# Side-chain substitutions in a helical minibinder for an adenine nucleotide alpha hydrolase

The surface covered by the binder brought together the target's N-terminal region, a helix and loop further along the chain, and a helix near the C-terminus. Its hydrophobic patches lay among lysines and arginines, whose side chains offer both a positive tip and a nonpolar stem. The target was an adenine nucleotide alpha hydrolase ATP-binding family protein from Spirochaetales, and the binder was a 68-residue minibinder.

Target sequence: MANRFLRTARADTVVQKLTAKAILERNLIAEGDRILIAASGGKDSTVMAWALSALKPALKRDYELEAIHISSDFCACCKKSALSQQLAGWGIPFTDLFVPVIGRLKEGEKMNCYWCSTQRRTELLKYAVENNFNKIALGHHLDDIIETFFMNMTAKGELSTMPMLLSYRKYPVSLIRPLGYLEEQQIIACAAEKDILKAVCTCPYGINSKRRDMRKRIAEFTGNSGAMKRRMLKALSTGEKALSAEKE

Starting binder sequence: PKKMTRQEIMYDNTKIYVRMMDLSDDLAGVYDQIRWNAGKATPAHLARIADLKAQLAELAARFRANNA

The two are predicted to dock like this:
């Protein structure tokens, strides 16, 4: 009976509550925070923006939200006005910032996803510091986190992933990933319920086939169990006593 | 007892739901352990299941009462 209650909950309720869980358990948002939402125009970042706005009355802490969209010299994004209007409906001011991602390449260098993400991260951080934001919210979710964990494990031999909270040592800014407990399918269902636009910037350097293959393998391994994926995430946070132990 | 404000009810419902999600994940974990034990539930597994289900039922009732 109680398990069915959770399984039949509306998608927007699931997104709100798992986002609240992440915020409360990982201390992602504190009183007085000024949070810069990285608004890529995709479903993940837009659902995140909605969830953070909808949660304000439920978290017993005041925080401010503003959104930034980073335009690039290779992106043909055409729906910024629709994104801005949707965010305004949730009380979130919108700023568009141009970054010449390709224009910053040195001679002989080629465009790639690592370069793009580095340039975007750098500009987000600069904007946040200059405008007194102490949090930057990124729309990565549980499947992204688990995919990165497996990629780091197999490529680097590291039990690491994208952290849900990353505090910069040299800046008064932290990155947060408040959707970190949500599966992609839960975000898709919420986006459908909220009529969130599917207007995304088309990136010619985008989709990584290795990441798509990894997502498929993880789905097979876990049977698409959200509980199992969240247990994997919990295991990453508990330290590393697996190969060395003492009997008490 | 003092009547809760709407914001206090919303915060309480959020904490209840978060706790229920934890208990539901724990329950799924016990079923996975049973599966790995050749499908045989130990007395410890059964006791844990009963306890988790009782806590879930209590929290679900509190959630419904807050929304009545």
């Amino acid at each position: 009976m109680a398990n069915r209650f959770l399984r039949t909950a509306r998608a927007d309720t699931v997104v709100q509550k798992l986002t609240a869980k992440a915020i409360l358990e990982r201390n992602l948002i504190a009183e007085g925070d000024r949070i810069l939402i990285a608004a890529s125009g995709g479903k993940d970042s837009t659902v995140m923006a909605w969830a953070l706005s909808a949660l304000k009355p439920a978290l017993k802490r005041d925080y401010e939200l503003e959104a930034i969209h980073i335009s690039s010299d290779f992106c043909a994004c055409c729906k910024k006005s629709a994104l801005s209007q949707q965010l305004a409906g949730w009380g979130i001011p919108f700023t568009d910032l141009f970054v010449p991602v390709i224009g910053r390449l040195k001679e002989g260098e080629k465009m790639n996803c690592y370069w793009c993400s580095t340039q975007r991260r750098t500009e987000l951080l600069k904007y946040a510091v200059e405008n007194n934001f102490n949090k930057i919210a990124l729309g990565h979710h549980l499947d992204d986190i688990i995919e990165t964990f497996f990629m780091n494990m197999t490529a680097k031999g590291e039990l690491s992933t994208m952290p849900m909270l990353l505090s910069y040592r040299k800046y008064p800014v932290s990155l947060i990933r408040p959707l970190g407990y949500l599966e992609e399918q839960q975000i898709i269902a919420c986006a459908a319920e909220k009529d969130i636009l599917k207007a995304v910037c088309t990136c010619p350097y985008g989709i990584n086939s290795k990441r798509r293959d990894m997502r498929k393998r993880i789905a097979e391994f876990t049977g698409n169990s959200g509980a199992m994926k969240r247990r994997m995430l919990k295991a990453l946070s508990t330290g590393e006593k697996a190969l060395s132990a003492e009997k008490e | 007892p003092k009547k809760m404000t709407r914001q206090e009810i919303m915060y309480d419902n959020t904490k209840i739901y978060v706790r229920m999600m934890d208990l539901s994940d724990d329950l799924a974990g016990v079923y996975d352990q049973i599966r790995w034990n050749a499908g045989k539930a130990t007395p410890a597994h059964l006791a844990r299941i009963a306890d988790l289900k009782a806590q879930l039922a209590e929290l679900a009732a509190r959630f419904r009462a807050n929304n009545a």

The binder's first helix supplied most of the starting interface, running from target residues P57–K60 past K17 and K21 to R230 and R231. Each mutant was made from the best design so far and judged against it. All structures and effects were computed rather than measured, with each effect taken from a comparison of predicted interfaces.

## The middle of the first helix

The first mutant carried Y17N. The binder's tyrosine had rested against target residues F5, L6, T13 and K17. With asparagine in its place, the design was a better predicted binder, and the substitution was kept.

N17 touched only target K17, but contacts shifted along the helix. Binder Y11 gained a hydrogen bond to target R61, and the backbone of binder M21 gained one to target N3. Binder T14 switched its hydrogen bond from target K17 to the backbone of A58, while binder M10 and M20 lost some packing. Removing the bulky ring may have let the whole helix settle more favorably.

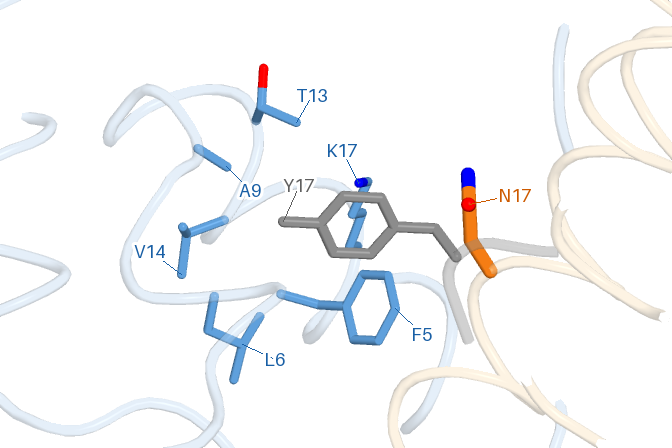
Y17N is shown with target F5, L6, T13 and K17, with the old side chain in gray, the new one in orange and target residues in blue. These views use one predicted model apiece and draw its polar contacts as dashes; only those that persist from model to model count as bonds in the text.

The next mutant combined M21W with F63K. Binder M21 had lain among target L6, K17, L18 and K21, whereas F63, on the second helix, had no stable partner on the target in this design. The pair gave a better predicted binder, which became the best design so far.

W21 retained target K17, L18 and K21 and reached V14 and R230, giving up L6 and the hydrogen bond to N3. K63 sat near target K17, a pairing of like charges with no obvious benefit. The tryptophan's broad nonpolar surface was a plausible source of the gain, but neither substitution was tested alone.

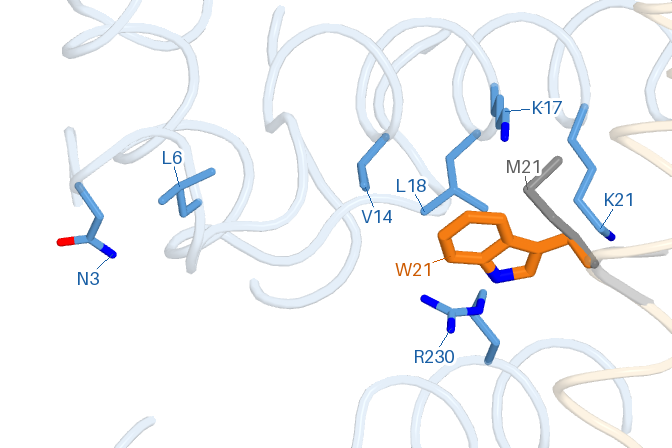
M21W is shown among target N3, L6, V14, K17, L18, K21 and R230.

N17D and V18A changed adjacent binder residues that had touched target K17 and K21, respectively. This mutant was a poorer predicted binder and was set aside. D17 formed a salt bridge with target K17 and A18 still reached K21, but binder W21 lost its packing against K17. Alanine probably covered the stem of target K21 less well than valine, although this mutant could not separate the two effects.

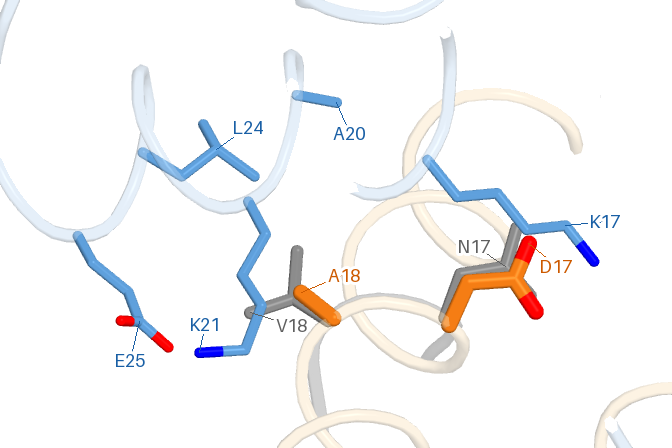
N17D and V18A are shown beside target K17, A20, K21, L24 and E25.

V18R was then paired with A28M. Binder V18 had leaned on target K21, and A28 had only grazed target A227 and R231. The result was a far poorer predicted binder, and neither substitution was retained. The mutant could not be placed reliably on the target, so its contacts were unknown. Arginine may have been repelled by K21, or methionine may have needed more room than the interface allowed.

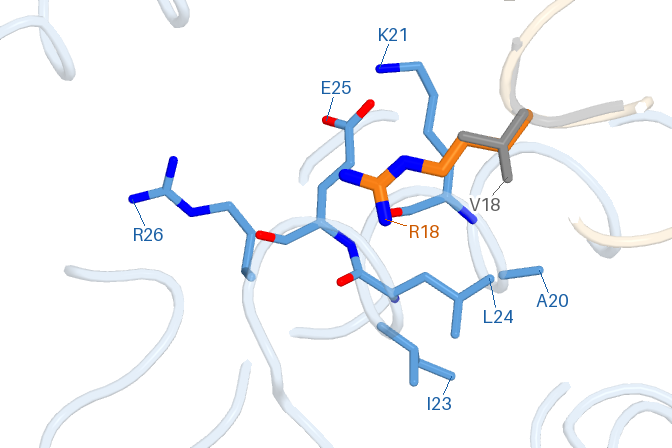
V18R is overlaid on the earlier design's pose, near target A20, K21, L24 and E25.

Another mutant joined W21I to R35K. The tryptophan had contacted target V14, K17, L18, K21 and R230, while binder R35 had made no lasting contact. A better predicted binder resulted, and both substitutions were carried forward.

I21 nestled among target F5, L6, K17, L18 and K21, and its backbone restored the hydrogen bond to N3. Elsewhere, binder N17 reached target F5, binder D25 hydrogen-bonded to target N3, and binder A28 met target M1. The compact, branched isoleucine seemed to let the target's N-terminus lie closer along the helix. K35 also lacked a steady partner, making position 21 the likelier, though unproven, source of the gain.

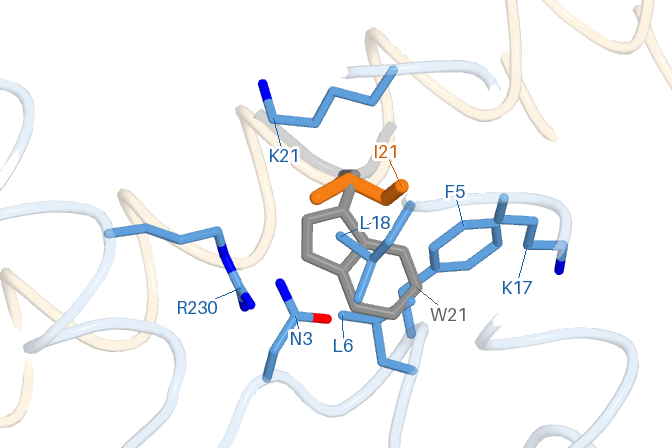
W21I is shown among target N3, F5, L6, K17, L18, K21 and R230.

## The patch around target A58 and L59

Y11P replaced a binder tyrosine that had lain against target L24, L59 and K60 and hydrogen-bonded to R61. Proline made the design a far poorer predicted binder, so tyrosine stayed. P11 had no consistent contact with the target, and neighboring binder M10 lost its hold on target P57 and A58. Besides removing the ring and its hydroxyl, the substitution probably distorted the helix, because proline lacks the amide hydrogen needed for helical hydrogen bonding.

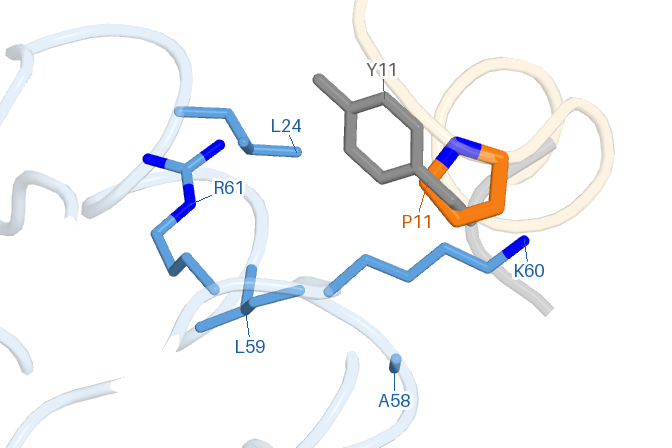
Y11P is shown with target L24, A58, L59, K60 and R61.

T14F and G29D were introduced together. Binder T14 had hydrogen-bonded to the backbone of target A58, and G29 had just brushed target R231. This mutant was also a far poorer predicted binder and was dropped.

Its contacts looked attractive: F14 met target L55, A58 and L59, D29 formed a salt bridge with target R231, and binder Q7 gained a hydrogen bond to the backbone of target P57. Loss of the threonine's hydrogen bond or crowding by the ring might have outweighed these additions, but the contacts did not clearly explain so large a decline.

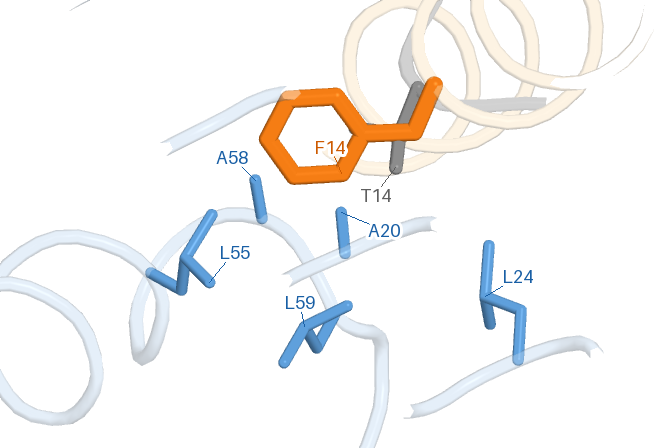
T14F is shown beside target A20, L24, L55, A58 and L59.

## Around target F5 and the K17–E25 helix

S24A removed the hydroxyl from a binder serine that had made only glancing contact with target N3 and F5. The mutant was about as good a predicted binder as the best design so far, which kept its serine. Alanine skimmed the same residues, suggesting that the hydroxyl contributed little.

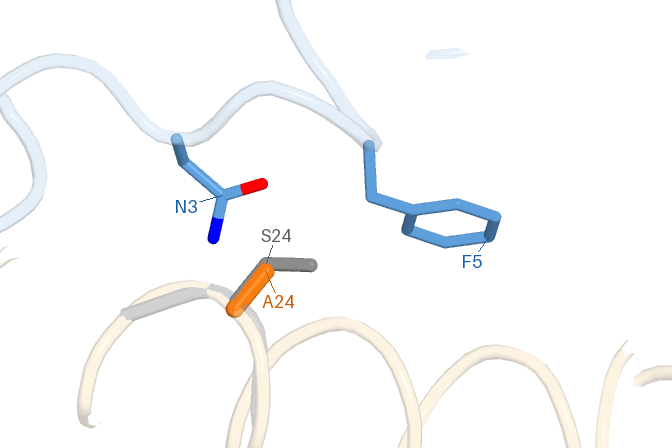
S24A is shown next to target N3 and F5.

N17D was next made alone, at a point when the binder's asparagine rested against target F5 and K17. Predicted binding was essentially unchanged, and N17 remained. Aspartate preserved that packing and added a salt bridge to K17, whose benefit may have been offset by the cost of taking a charged group partly out of water. This result pointed to V18A as the likelier liability in the earlier pair, although the surrounding design had since changed.

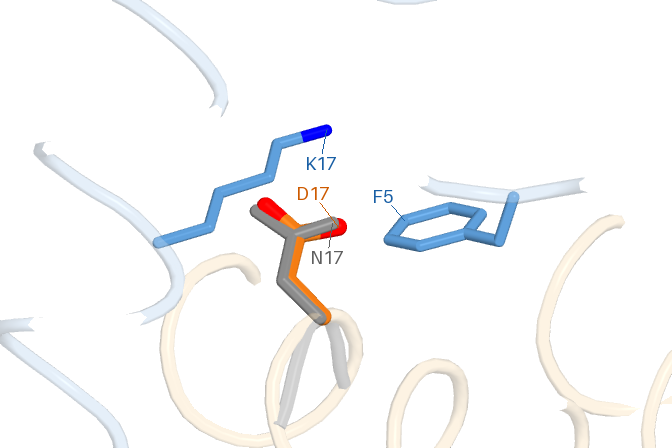
N17D is shown with target F5 and K17.

In the mutant carrying D22W and Y31L, the old aspartate had formed a salt bridge with target K21 while lying near the like charge of E25. The old tyrosine had covered target M1. Together the substitutions produced a poorer predicted binder and were discarded.

W22 made only faint contact with target K21, E25 and K234. L31 still touched target M1, and binder D32 now rested against it too. Losing the salt bridge probably cost more than was gained by relieving repulsion from E25, though the smaller side chain at position 31 may also have mattered.

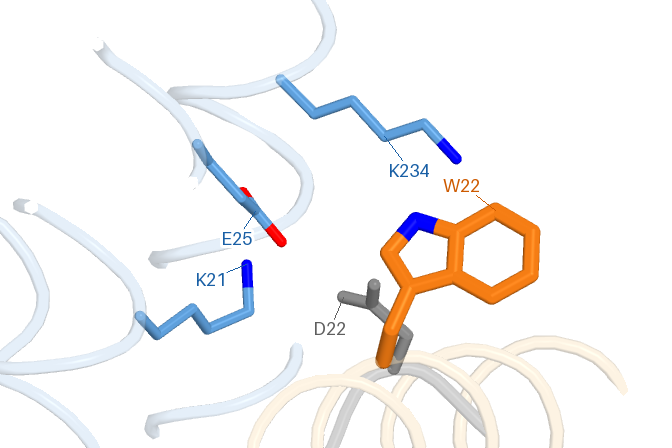
D22W is shown near target K21, E25 and K234.

N17I put a hydrophobic side chain in place of the binder asparagine that touched target F5 and K17. The isoleucine version was a poorer predicted binder and was not adopted. I17 had the same partners, and binder V18 gained contact with target A20, but binder M10 lost target A58. Since asparagine and aspartate fared alike, while tyrosine and isoleucine each trailed asparagine, the position appeared to suit a small polar group beside the target's lysine.

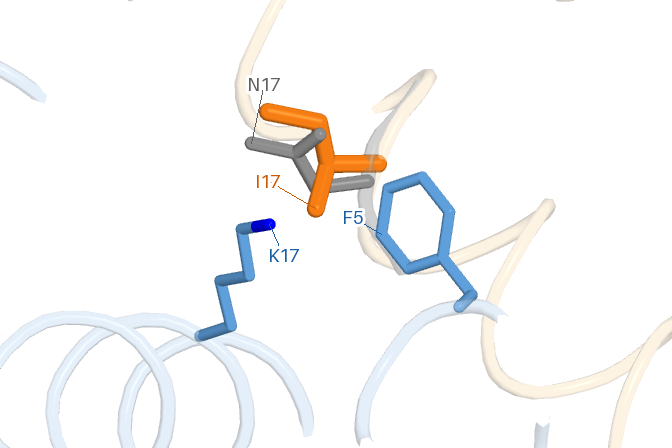
N17I is shown beside target F5 and K17.

K15F altered a binder lysine at the edge of the interface, in light contact with target L24. It gave a poorer predicted binder, and lysine was retained. F15 found no stable partner, while binder Y11 lost target L24 and binder M10 lost target A58. The ring apparently disturbed its neighbors' packing without supplying any of its own.

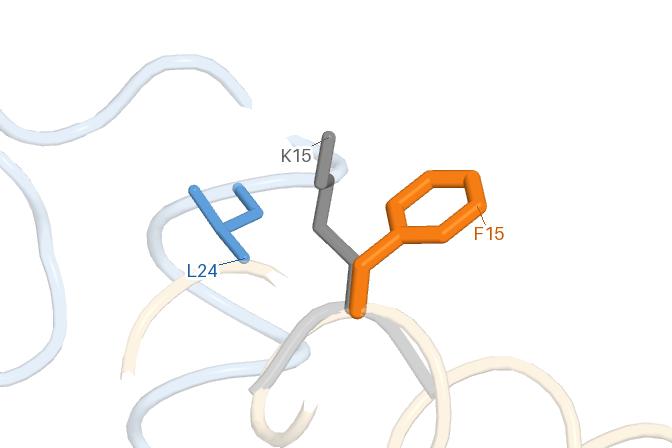
K15F is shown with target L24.

## From the central pocket to target M1 and R231

D26K and D32Q replaced two of the binder's aspartates. D26 had lain just within reach of target K234, whereas D32 had formed a salt bridge with target R231 and a hydrogen bond to the backbone of M1. The mutant, a far poorer predicted binder, was rejected.

No dependable arrangement of the complex emerged. Glutamine could not form a salt bridge, and lysine added positive charge near a positive surface, so either substitution could have spoiled the charge match.

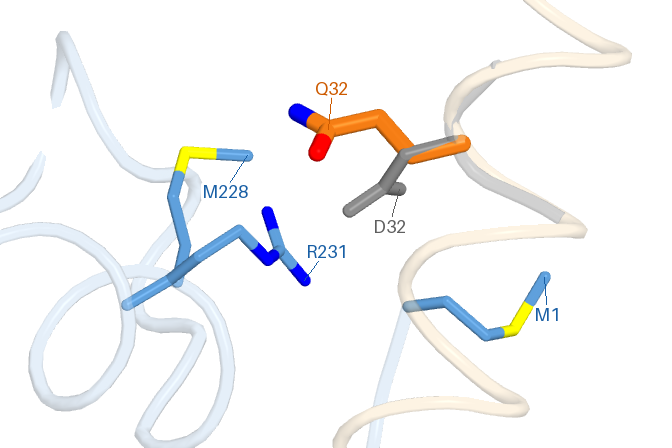
D32Q is overlaid on the earlier design's pose, with target M1, M228 and R231.

I21F and A28V enlarged two nonpolar binder residues. I21 had occupied the pocket formed by target F5, L6, K17, L18 and K21, and A28 had touched target M1. With both enlarged, the design became a far poorer predicted binder and was not pursued.

F21 extended to target N3 and R230 but lost K17. V28 added target N3 and A227, while binder D32 lost its hydrogen bond to target M1. The extra bulk may have shifted the helix against the target's N-terminus.

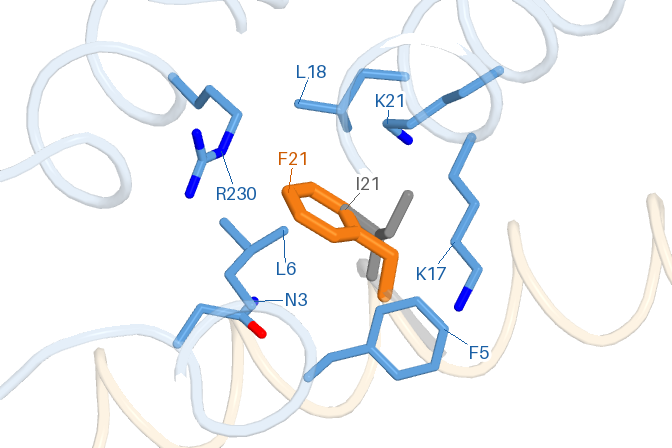
I21F, from the mutant also carrying A28V, is shown among target N3, F5, L6, K17, L18, K21 and R230.

D22E was combined with D32Y. The original binder aspartates had formed salt bridges with target K21 and R231, respectively, and D32 had also hydrogen-bonded to target M1. The outcome was a far poorer predicted binder, so both aspartates stayed.

The modelled placement was too uncertain for contacts to be read. Glutamate preserved the charge at position 22, whereas tyrosine removed it at position 32. D32Y was therefore the stronger suspect, consistent with the D32Q mutant, although position 32 was never changed alone.

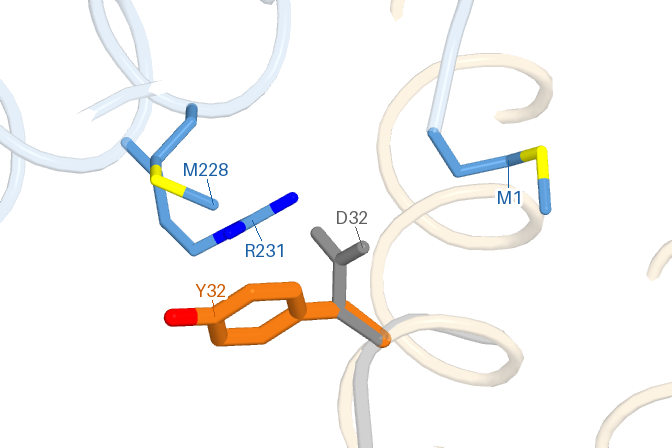
D32Y is overlaid on the earlier design's pose, beside target M1, M228 and R231.

I21F was also made by itself, replacing the binder isoleucine seated among target F5, L6, K17, L18 and K21. This single substitution was enough to give a far poorer predicted binder, and isoleucine was kept.

F21 again held the backbone hydrogen bond to target N3 and reached R230 while losing K17. Size alone was an inadequate explanation, because the larger tryptophan had appeared in an improved mutant. Methionine, tryptophan and isoleucine could all pack against K17, so the shape and orientation of the phenyl ring may have been the difficulty.

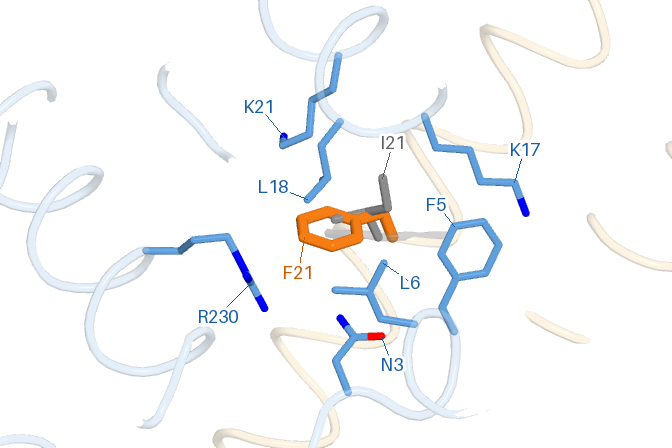
I21F alone is shown with target N3, F5, L6, K17, L18, K21 and R230.

## The interface as a whole

The best design overall arose from the W21I and R35K mutant and differed from the start by Y17N, M21I, R35K and F63K. It was a far better predicted binder than the starting design, with a confidently modelled interface.

Final binder sequence: PKKMTRQEIMYDNTKINVRMIDLSDDLAGVYDQIKWNAGKATPAHLARIADLKAQLAELAARKRANNA

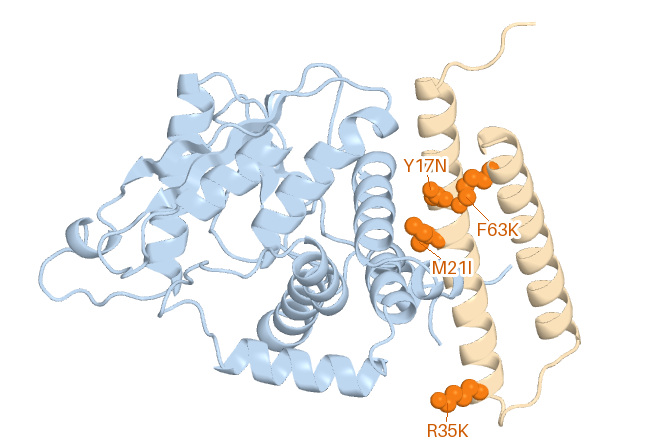
The whole final complex is shown with the target in pale blue, the binder in pale orange and the side chains that differ from the start as orange spheres.

The predictions favored a binder helix centered on a compact hydrophobic residue, I21, in the pocket between target F5, L6, K17, L18 and K21. Beside it, they favored asparagine or aspartate at binder position 17 and valine at 18. At one end, binder M10, Y11 and T14 supplied packing and hydrogen bonds to target P57–R61. Toward the other, binder D22, D25 and D32 paired with target K21, R230 and R231, while binder A28 and Y31 covered target M1. Position 24 accepted serine or alanine, and the lysines at 35 and 63 had no demonstrated benefit of their own.

The predictions disfavored proline at binder position 11, phenylalanine at 15 or 21, and tyrosine or isoleucine at 17. Less directly, the double mutants argued against adding bulk at 14 or 28, placing alanine or arginine at 18, and giving up the aspartates at 22 and 32. Added contacts alone were an unreliable guide, and the favored side chains were those that appeared to fit their own sites while leaving the rest of the helix well seated.